Mutating a minibinder against a Caulobacterales DUF7662 domain

The target was a DUF7662 domain-containing protein from Caulobacterales.

Target sequence: MSKYDPLSGHLRRQRQDELELTFVEIERILGAMLPKSAALPQWWSNVTDPKTTHVQRKAWRDAGYDAFLLTGKDRVRFRRTVSSRPLSLKL

Starting minibinder: SNYEIYLELEGLAEGEEDLKRMSARAVARILDPLWERAIKRPDEEGERLLQEILDHVDQDNYRMAFRVLDELERHLNRRDN

Backbone model:
């Protein structure tokens, strides 16, 4: 159970393929402050080695979204990926 | 070196909070091109070093953040050569 589960739940309920949330809106969803490093685009990175799993990235990745920091605006764009499907492509 | 950039900021800053602000901006600027290089050929050591930098930023340990930026750059240079 991750402290970022509320964000994952929020994103799973979205019908939009693309949405933006401010840091304040995200913190309200989480019930907690974002860390200082969340101001860096790399914190929201969609490239992750599964062996070095970062729990915050799993929150939007497991909900089927890529995240993109809108630099200088304290806003994050979430875009649904085609890979929101199950992992059936391994076949 | 990126650590030398931190030392310059330490000399210019007007107090600790000013040093933190300047350091955070500098880390963001330096990390952008290193991140672009890292994602072209992802590897475990590169990802570990990137996460180390983020952890140091969270702890306001910018002296170490700049040292790890140097380590990441050396790693990427060896990898790319």
């Amino acid at each position: 159970m991750s402290k970022y589960d509320p964000l994952s739940g929020h994103l799973r309920r979205q019908r939009q393929d693309e949405l933006e949330l401010t840091f304040v809106e995200i913190e309200r969803i989480l019930g907690a402050m974002l860390p200082k490093s969340a101001a860096l685009p790399q914190w929201w990175s969609n490239v992750t080695d599964p062996k070095t799993t970062h729990v915050q990235r799993k929150a939007w990745r497991d909900a089927g979204y890529d995240a993109f920091l809108l630099t200088g605006k304290d806003r994050v764009r979430f875009r649904r990926t085609v890979s929101s499907r199950p992992l059936s492509l391994k076949l | 070196s990126n650590y030398e950039i931190y030392l310059e900021l330490e000399g210019l800053a007007e107090g600790e909070e000013d040093l933190k602000r300047m350091s955070a901006r500098a880390v963001a600027r330096i990390l952008d091109p290193l991140w672009e290089r890292a994602i072209k050929r992802p590897d475990e050591e590169g990802e570990r070093l990137l996460q180390e930098i983020l952890d140091h930023v969270d702890q306001d340990n910018y002296r170490m953040a700049f040292r790890v930026l140097d380590e990441l750059e050396r790693h990427l240079n060896r990898r790319d050569n």

All structures here were computed rather than measured, so every effect on binding should be read as a prediction.

The first mutant changed the binder's Asp60 to Asn, and the predicted effect was strongly negative. Asp60, in a loop, had rested against the target's Lys36 and formed a salt bridge with it. With Asn, the binder could no longer be placed reliably on the target. Since the two side chains are nearly the same size, the missing negative charge was the likely cause.

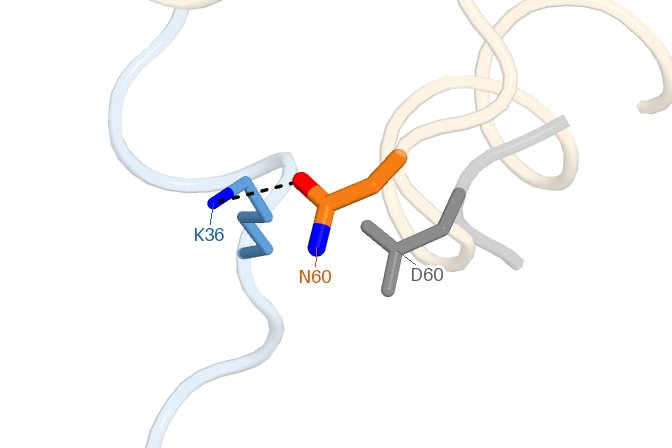
Asp60 to Asn beside the target's Lys36, with the old side chain in gray, the new one in orange and the target in blue. Dashes in these pictures mark polar contacts in a single prediction; a bond that most other predictions lack is treated as absent in the text.

Mutating Ala28 to Leu, in the binder's second helix, was predicted to weaken binding greatly. The alanine had only grazed the target's Leu40, and the mutant had no dependable binding position. A larger nonpolar group can fill a gap, but there may have been little room beyond the methyl group here.

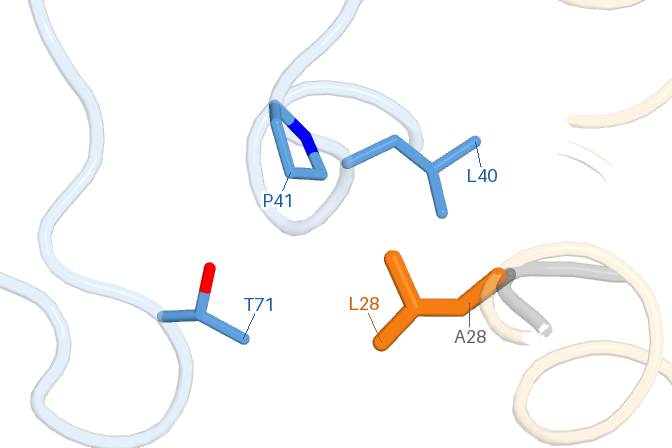
Ala28 to Leu, with the target's Leu40, Pro41 and Thr71.

With Ile39 to Phe, further along the same helix, the modelled interface deteriorated. Ile39 had lain against the target's Val47, a pairing of small branched hydrocarbons. The mutant's placement was uncertain, perhaps because a broad, rigid ring fitted that spot less well.

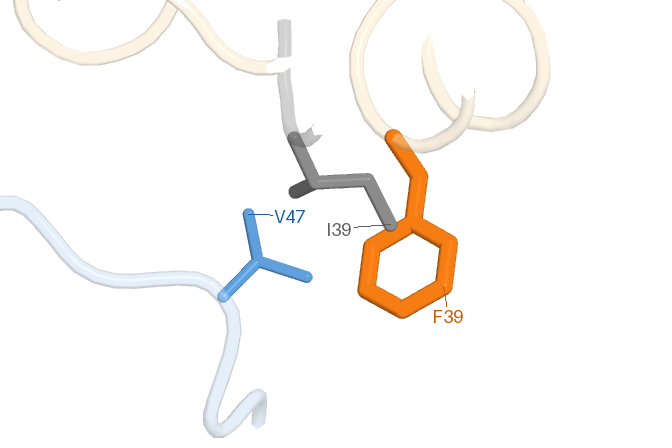
Ile39 to Phe, with the target's Val47.

Changing Asp32 to Asn in the second helix left predicted binding about the same. Either residue made only glancing contact with the target's Gln42, so the charge seemed to contribute little at this stage. The starting design remained the running best.

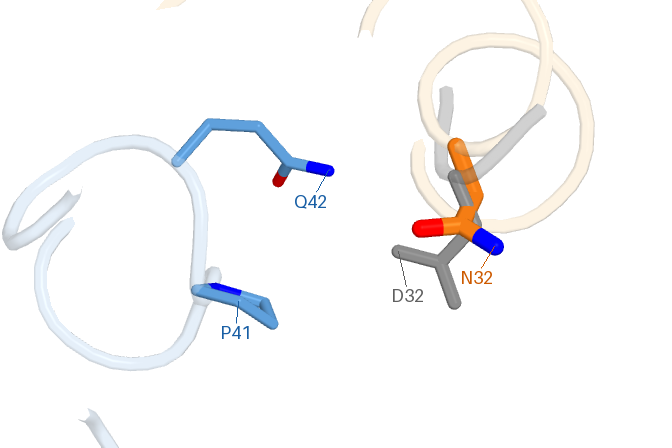
Asp32 to Asn, with the target's Pro41 and Gln42.

For Leu54 to Ile, in the binder's third helix, the predicted effect was negative. Leu54 had nestled among the target's Ser37, Leu40 and Trp43, whereas the mutant found no well-defined binding mode. Isoleucine is just as hydrophobic but branches closer to the backbone, which suggested that shape and reach mattered here.

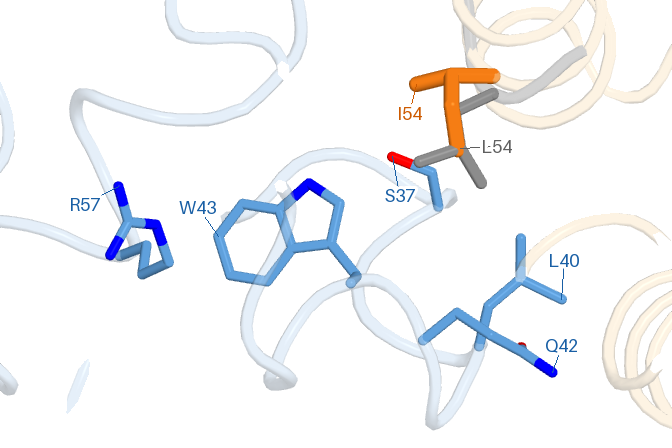
Leu54 to Ile, with the target's Ser37, Leu40, Gln42, Trp43 and Arg57.

The mutation Val57 to Leu, one turn along, made no appreciable difference to the modelled interface. Valine had sat against the target's Ser37, while leucine merely brushed Lys36 and Leu40. The extra length apparently shifted the contact without adding anything useful, and valine was kept.

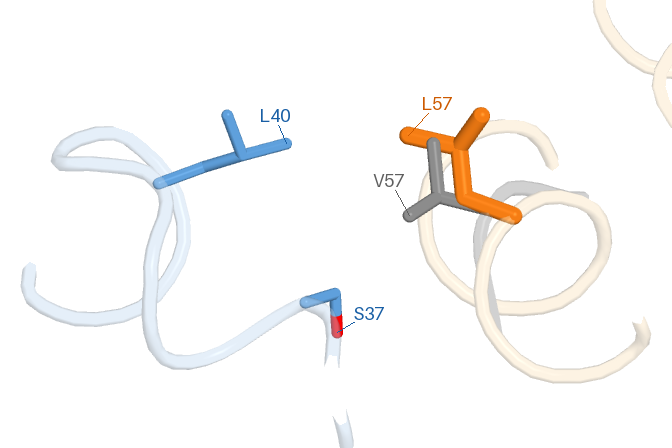
Val57 to Leu, with the target's Ser37 and Leu40.

Replacing Leu31 with Met in the second helix was predicted to weaken binding. Leu31 had pressed against the target's Gln42, and with methionine the arrangement of the complex became doubtful. The unbranched, more flexible side chain may have offered the glutamine a less firm surface.

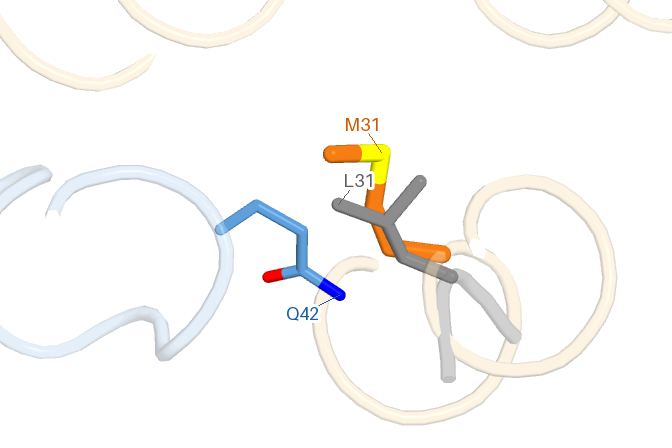
Leu31 to Met, with the target's Gln42.

When Gln51 in the third helix was changed to His, the modelled interface deteriorated. The glutamine had lain alongside the target's His54, and the mutant could not be positioned with any certainty. A stiff imidazole ring was possibly less able than a flexible amide side chain to adapt to that neighbour.

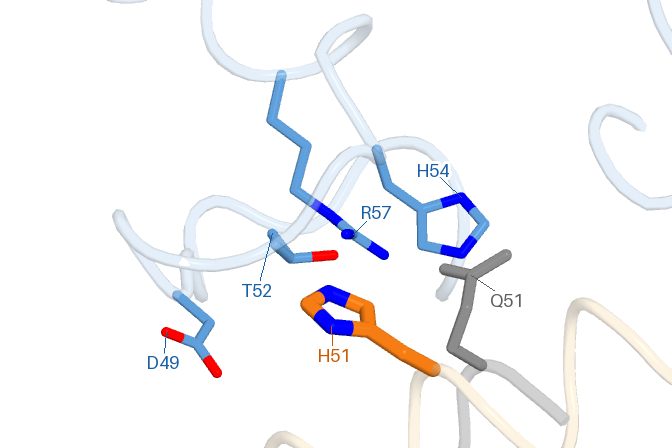
Gln51 to His, with the target's Asp49, Thr52, His54 and Arg57.

The mutation Leu54 to Phe was predicted to strengthen binding. The ring kept leucine's contacts with the target's Ser37, Leu40 and Trp43 and extended to Gln42 and His54. Elsewhere, the binder's Val27 met the target's Leu40, and its Glu44 was no longer close to the like-charged Asp49, although the salt bridge from its Glu47 to the target's Arg57 was lost. Together with the isoleucine result, this suggested a site that rewarded nonpolar bulk reaching well out from the helix. The mutant became the running best.

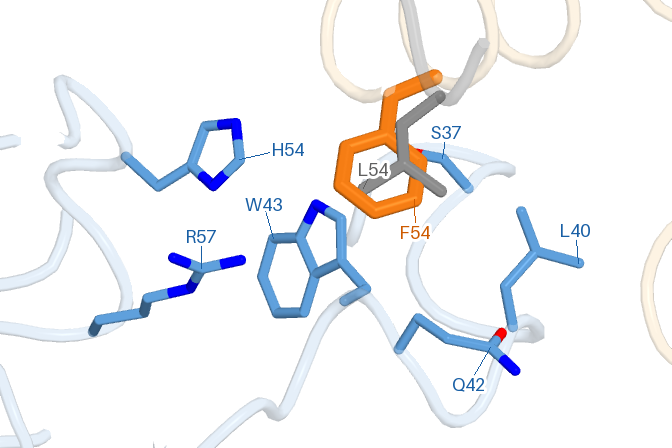
Leu54 to Phe, with the target's Ser37, Leu40, Gln42, Trp43, His54 and Arg57.

On that background, Ala24 to Phe in the second helix improved the modelled interface. Alanine had hardly reached the target's Leu40, but phenylalanine lay against both Ala39 and Leu40. Covering this nonpolar patch probably outweighed the contacts that lapsed, those of the binder's Val27 with Leu40 and of its Phe54 with the target's His54. The running best now carried Phe24 and Phe54.

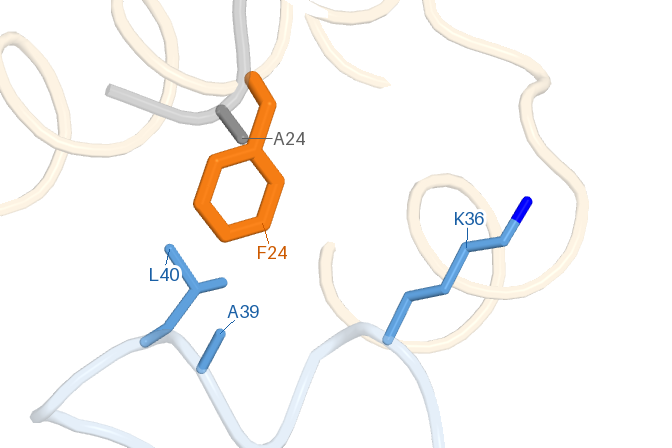
Ala24 to Phe, with the target's Lys36, Ala39 and Leu40.

Changing Asp58 to Gln, in the third helix, had a strongly negative predicted effect. Asp58 had formed hydrogen bonds with the target's backbone at Lys36 and Ser37 and with the Ser37 side chain. The mutant had no reliable position on the target. A short carboxylate is well suited to accepting bonds from backbone amides and a hydroxyl, and the longer, neutral glutamine presumably could not reproduce that geometry.

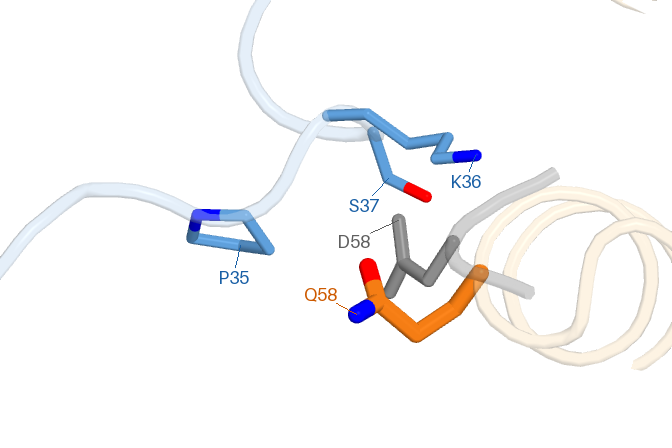
Asp58 to Gln, with the target's Pro35, Lys36 and Ser37.

Mutating Trp35 to Ser in the second helix left predicted binding essentially unchanged. Tryptophan had contacted the target's Gln42 and Ser45, and serine retained only Gln42. The binder's Asp60 also lost its close fit against the target's Lys36. Despite its size, the indole ring seemed to contribute little, though the running best kept it.

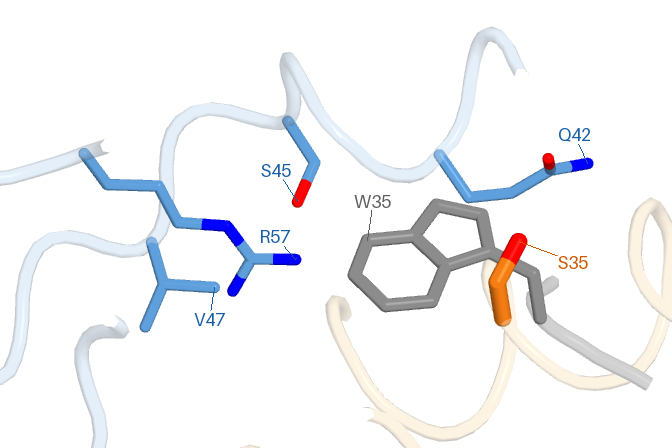
Trp35 to Ser, with the target's Gln42, Ser45, Val47 and Arg57.

With Phe24 to Arg, the predicted effect was negative. Arginine still touched the target's Ala39 but gave up Leu40. A new hydrogen bond from the backbone of the binder's Ala28 to the target's Gln42, and a contact between its Val57 and Leu40, did not make up the difference. Both alanine and arginine had now fared worse than phenylalanine, which pointed to a need for a broad nonpolar face over Leu40.

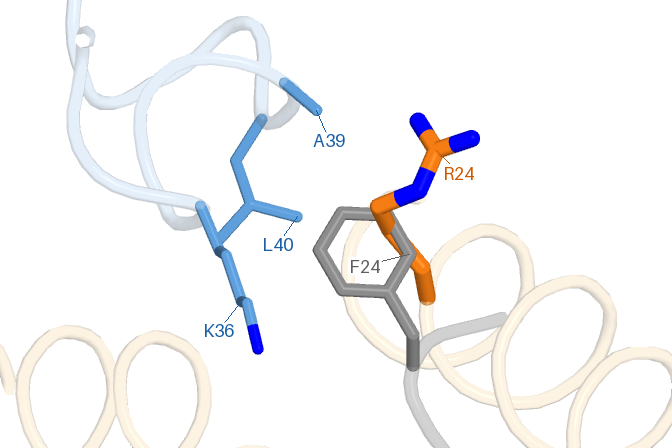
Phe24 to Arg, with the target's Lys36, Ala39 and Leu40.

The mutation Glu44 to Asn, in the third helix, was about neutral for predicted binding. In the running best, Glu44 leaned on the target's Lys51 without the salt bridge seen in the starting design, while asparagine just skimmed Thr52. This contact appeared to carry little weight, and the mutation was not retained.

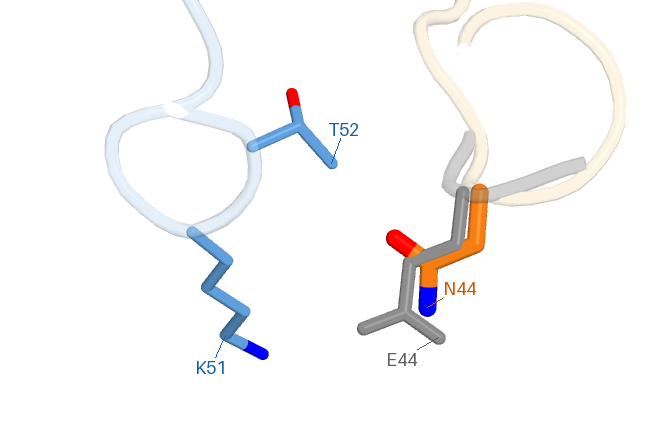
Glu44 to Asn, with the target's Lys51 and Thr52.

Gly46 to Ser, also in the third helix, was predicted to strengthen binding. Neither residue had any lasting contact with the target, but the binder's Asp32 gained a hydrogen bond to the target's Gln42, and its Leu50 closed in on the same residue. The binder's Trp35 lost contact with the target's Ser45. The effect was presumably indirect: serine restricts the backbone more than glycine does and may have steadied the helix. Ser46 joined both phenylalanines in the running best.

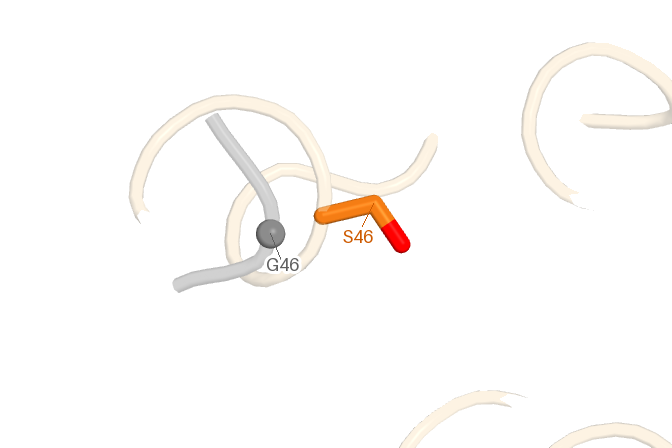
Gly46 to Ser, with no target residue near enough to be drawn.

Leu31 to Met was then tried on this new background, and the modelled interface deteriorated sharply. Methionine still lay against the target's Gln42, but the binder's Leu50 no longer did, and its Asp58 lost the hydrogen bond to the backbone of the target's Lys36. Trp35 returned to the target's Ser45. As in the earlier attempt, leucine's shape seemed important, perhaps because it helped seat the rest of the interface.

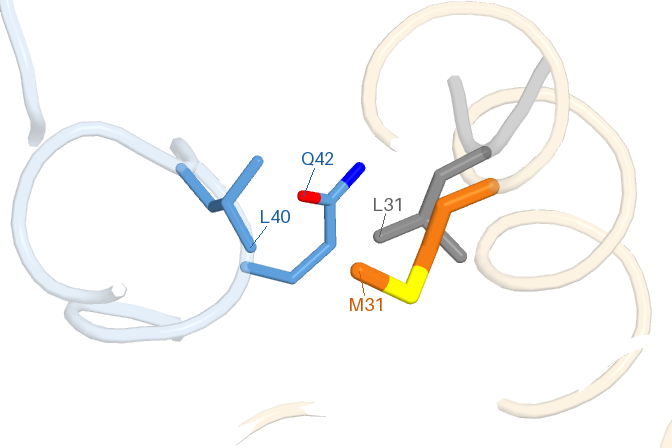
Leu31 to Met, with the target's Leu40 and Gln42.

Changing Asp32 to Lys was predicted to weaken binding. The aspartate's hydrogen bond to the target's Gln42 gave way to a faint contact, and the binder's Leu50 also left Gln42, while its Trp35 regained Ser45. Asparagine had been tolerated here before that bond appeared. A short side chain able to accept a hydrogen bond therefore seemed to suit the position better than a long, positively charged donor.

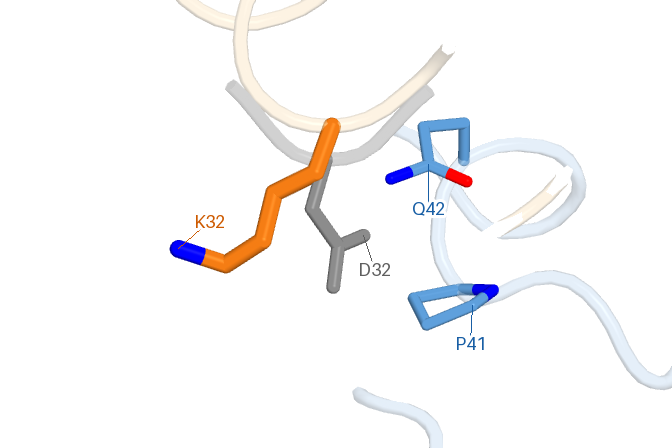
Asp32 to Lys, with the target's Pro41 and Gln42.

For Pro33 to Arg, in the second helix, the predicted effect was negative. Neither side chain steadily touched the target, so direct contacts did not explain the result. The binder's Leu50 lost Gln42, its Asp60 fitted less closely against Lys36, and its Trp35 regained Ser45. Removing the proline may have altered the shape of the helix.

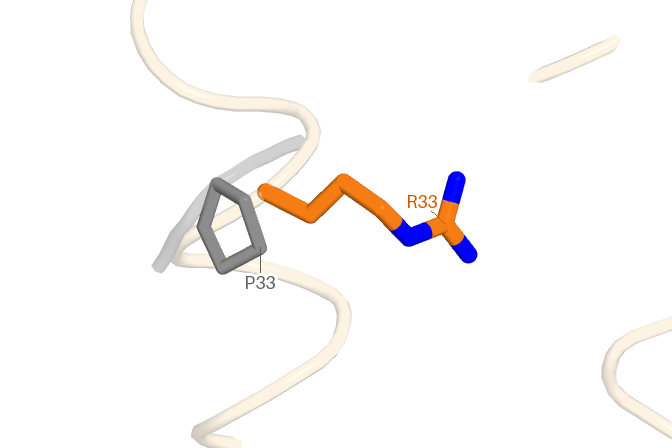
Pro33 to Arg, with no target residue close enough to be shown.

With Asp60 to Trp, the modelled interface deteriorated greatly. Tryptophan still rested against the target's Lys36 but could not form the salt bridge. The binder's Phe24 gained contact with Lys36 and its Trp35 with Ser45, while its Leu50 lost Gln42. Both a small amide and a large ring had fared badly at position 60, suggesting that contact with the lysine was no substitute for pairing with its charge.

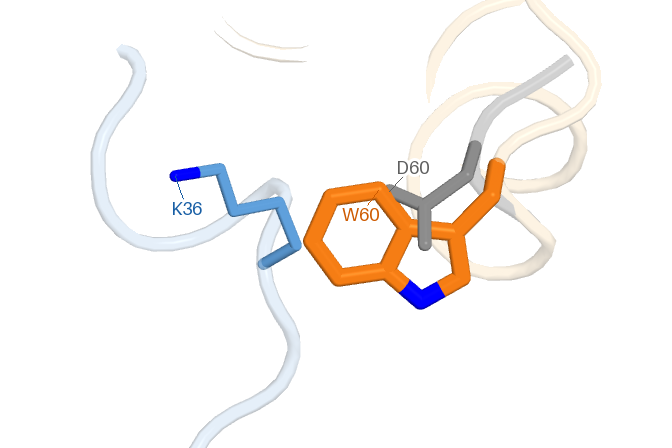
Asp60 to Trp, with the target's Lys36.

The best design overall combined Leu54 to Phe, Ala24 to Phe and Gly46 to Ser. It was predicted to bind far better than the starting design, and its interface was modelled with confidence.

Final minibinder: SNYEIYLELEGLAEGEEDLKRMSFRAVARILDPLWERAIKRPDEESERLLQEIFDHVDQDNYRMAFRVLDELERHLNRRDN

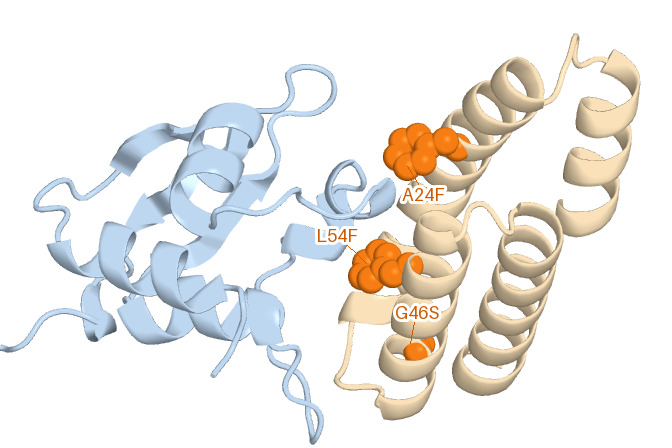
The whole final complex, with the target in pale blue, the binder in pale orange and the side chains that differ from the start as orange spheres.

The predictions favored a binder that gripped the target from Lys36 to Trp43, with acidic groups at one end and nonpolar side chains across the rest. Binder position 60 needed a negative charge to pair with Lys36, and position 58 did best with a short carboxylate bonding to Ser37 and the neighbouring backbone. Phenylalanine was preferred at position 54, against Ser37, Leu40, Gln42 and Trp43, and at position 24, over Ala39 and Leu40. Around the target's Gln42, the favored arrangement was Leu31 and Leu50 in close contact and Asp32 accepting a hydrogen bond.

Further out, the models preferred the binder's Gln51 beside the target's His54, to which it was hydrogen-bonded in the final design. The salt bridge from the binder's Glu47 to the target's Arg57 was also present again, though no mutant tested it directly. Ser46 and Pro33 appeared to help without touching the target, while positions 35, 44 and 57 tolerated the substitutions tried. The predictions argued against removing the acids at 58 and 60, placing positive side chains at 24, 32 or 33, adding bulk at 28 or 39, and making seemingly mild swaps to methionine at 31, histidine at 51 or isoleucine at 54.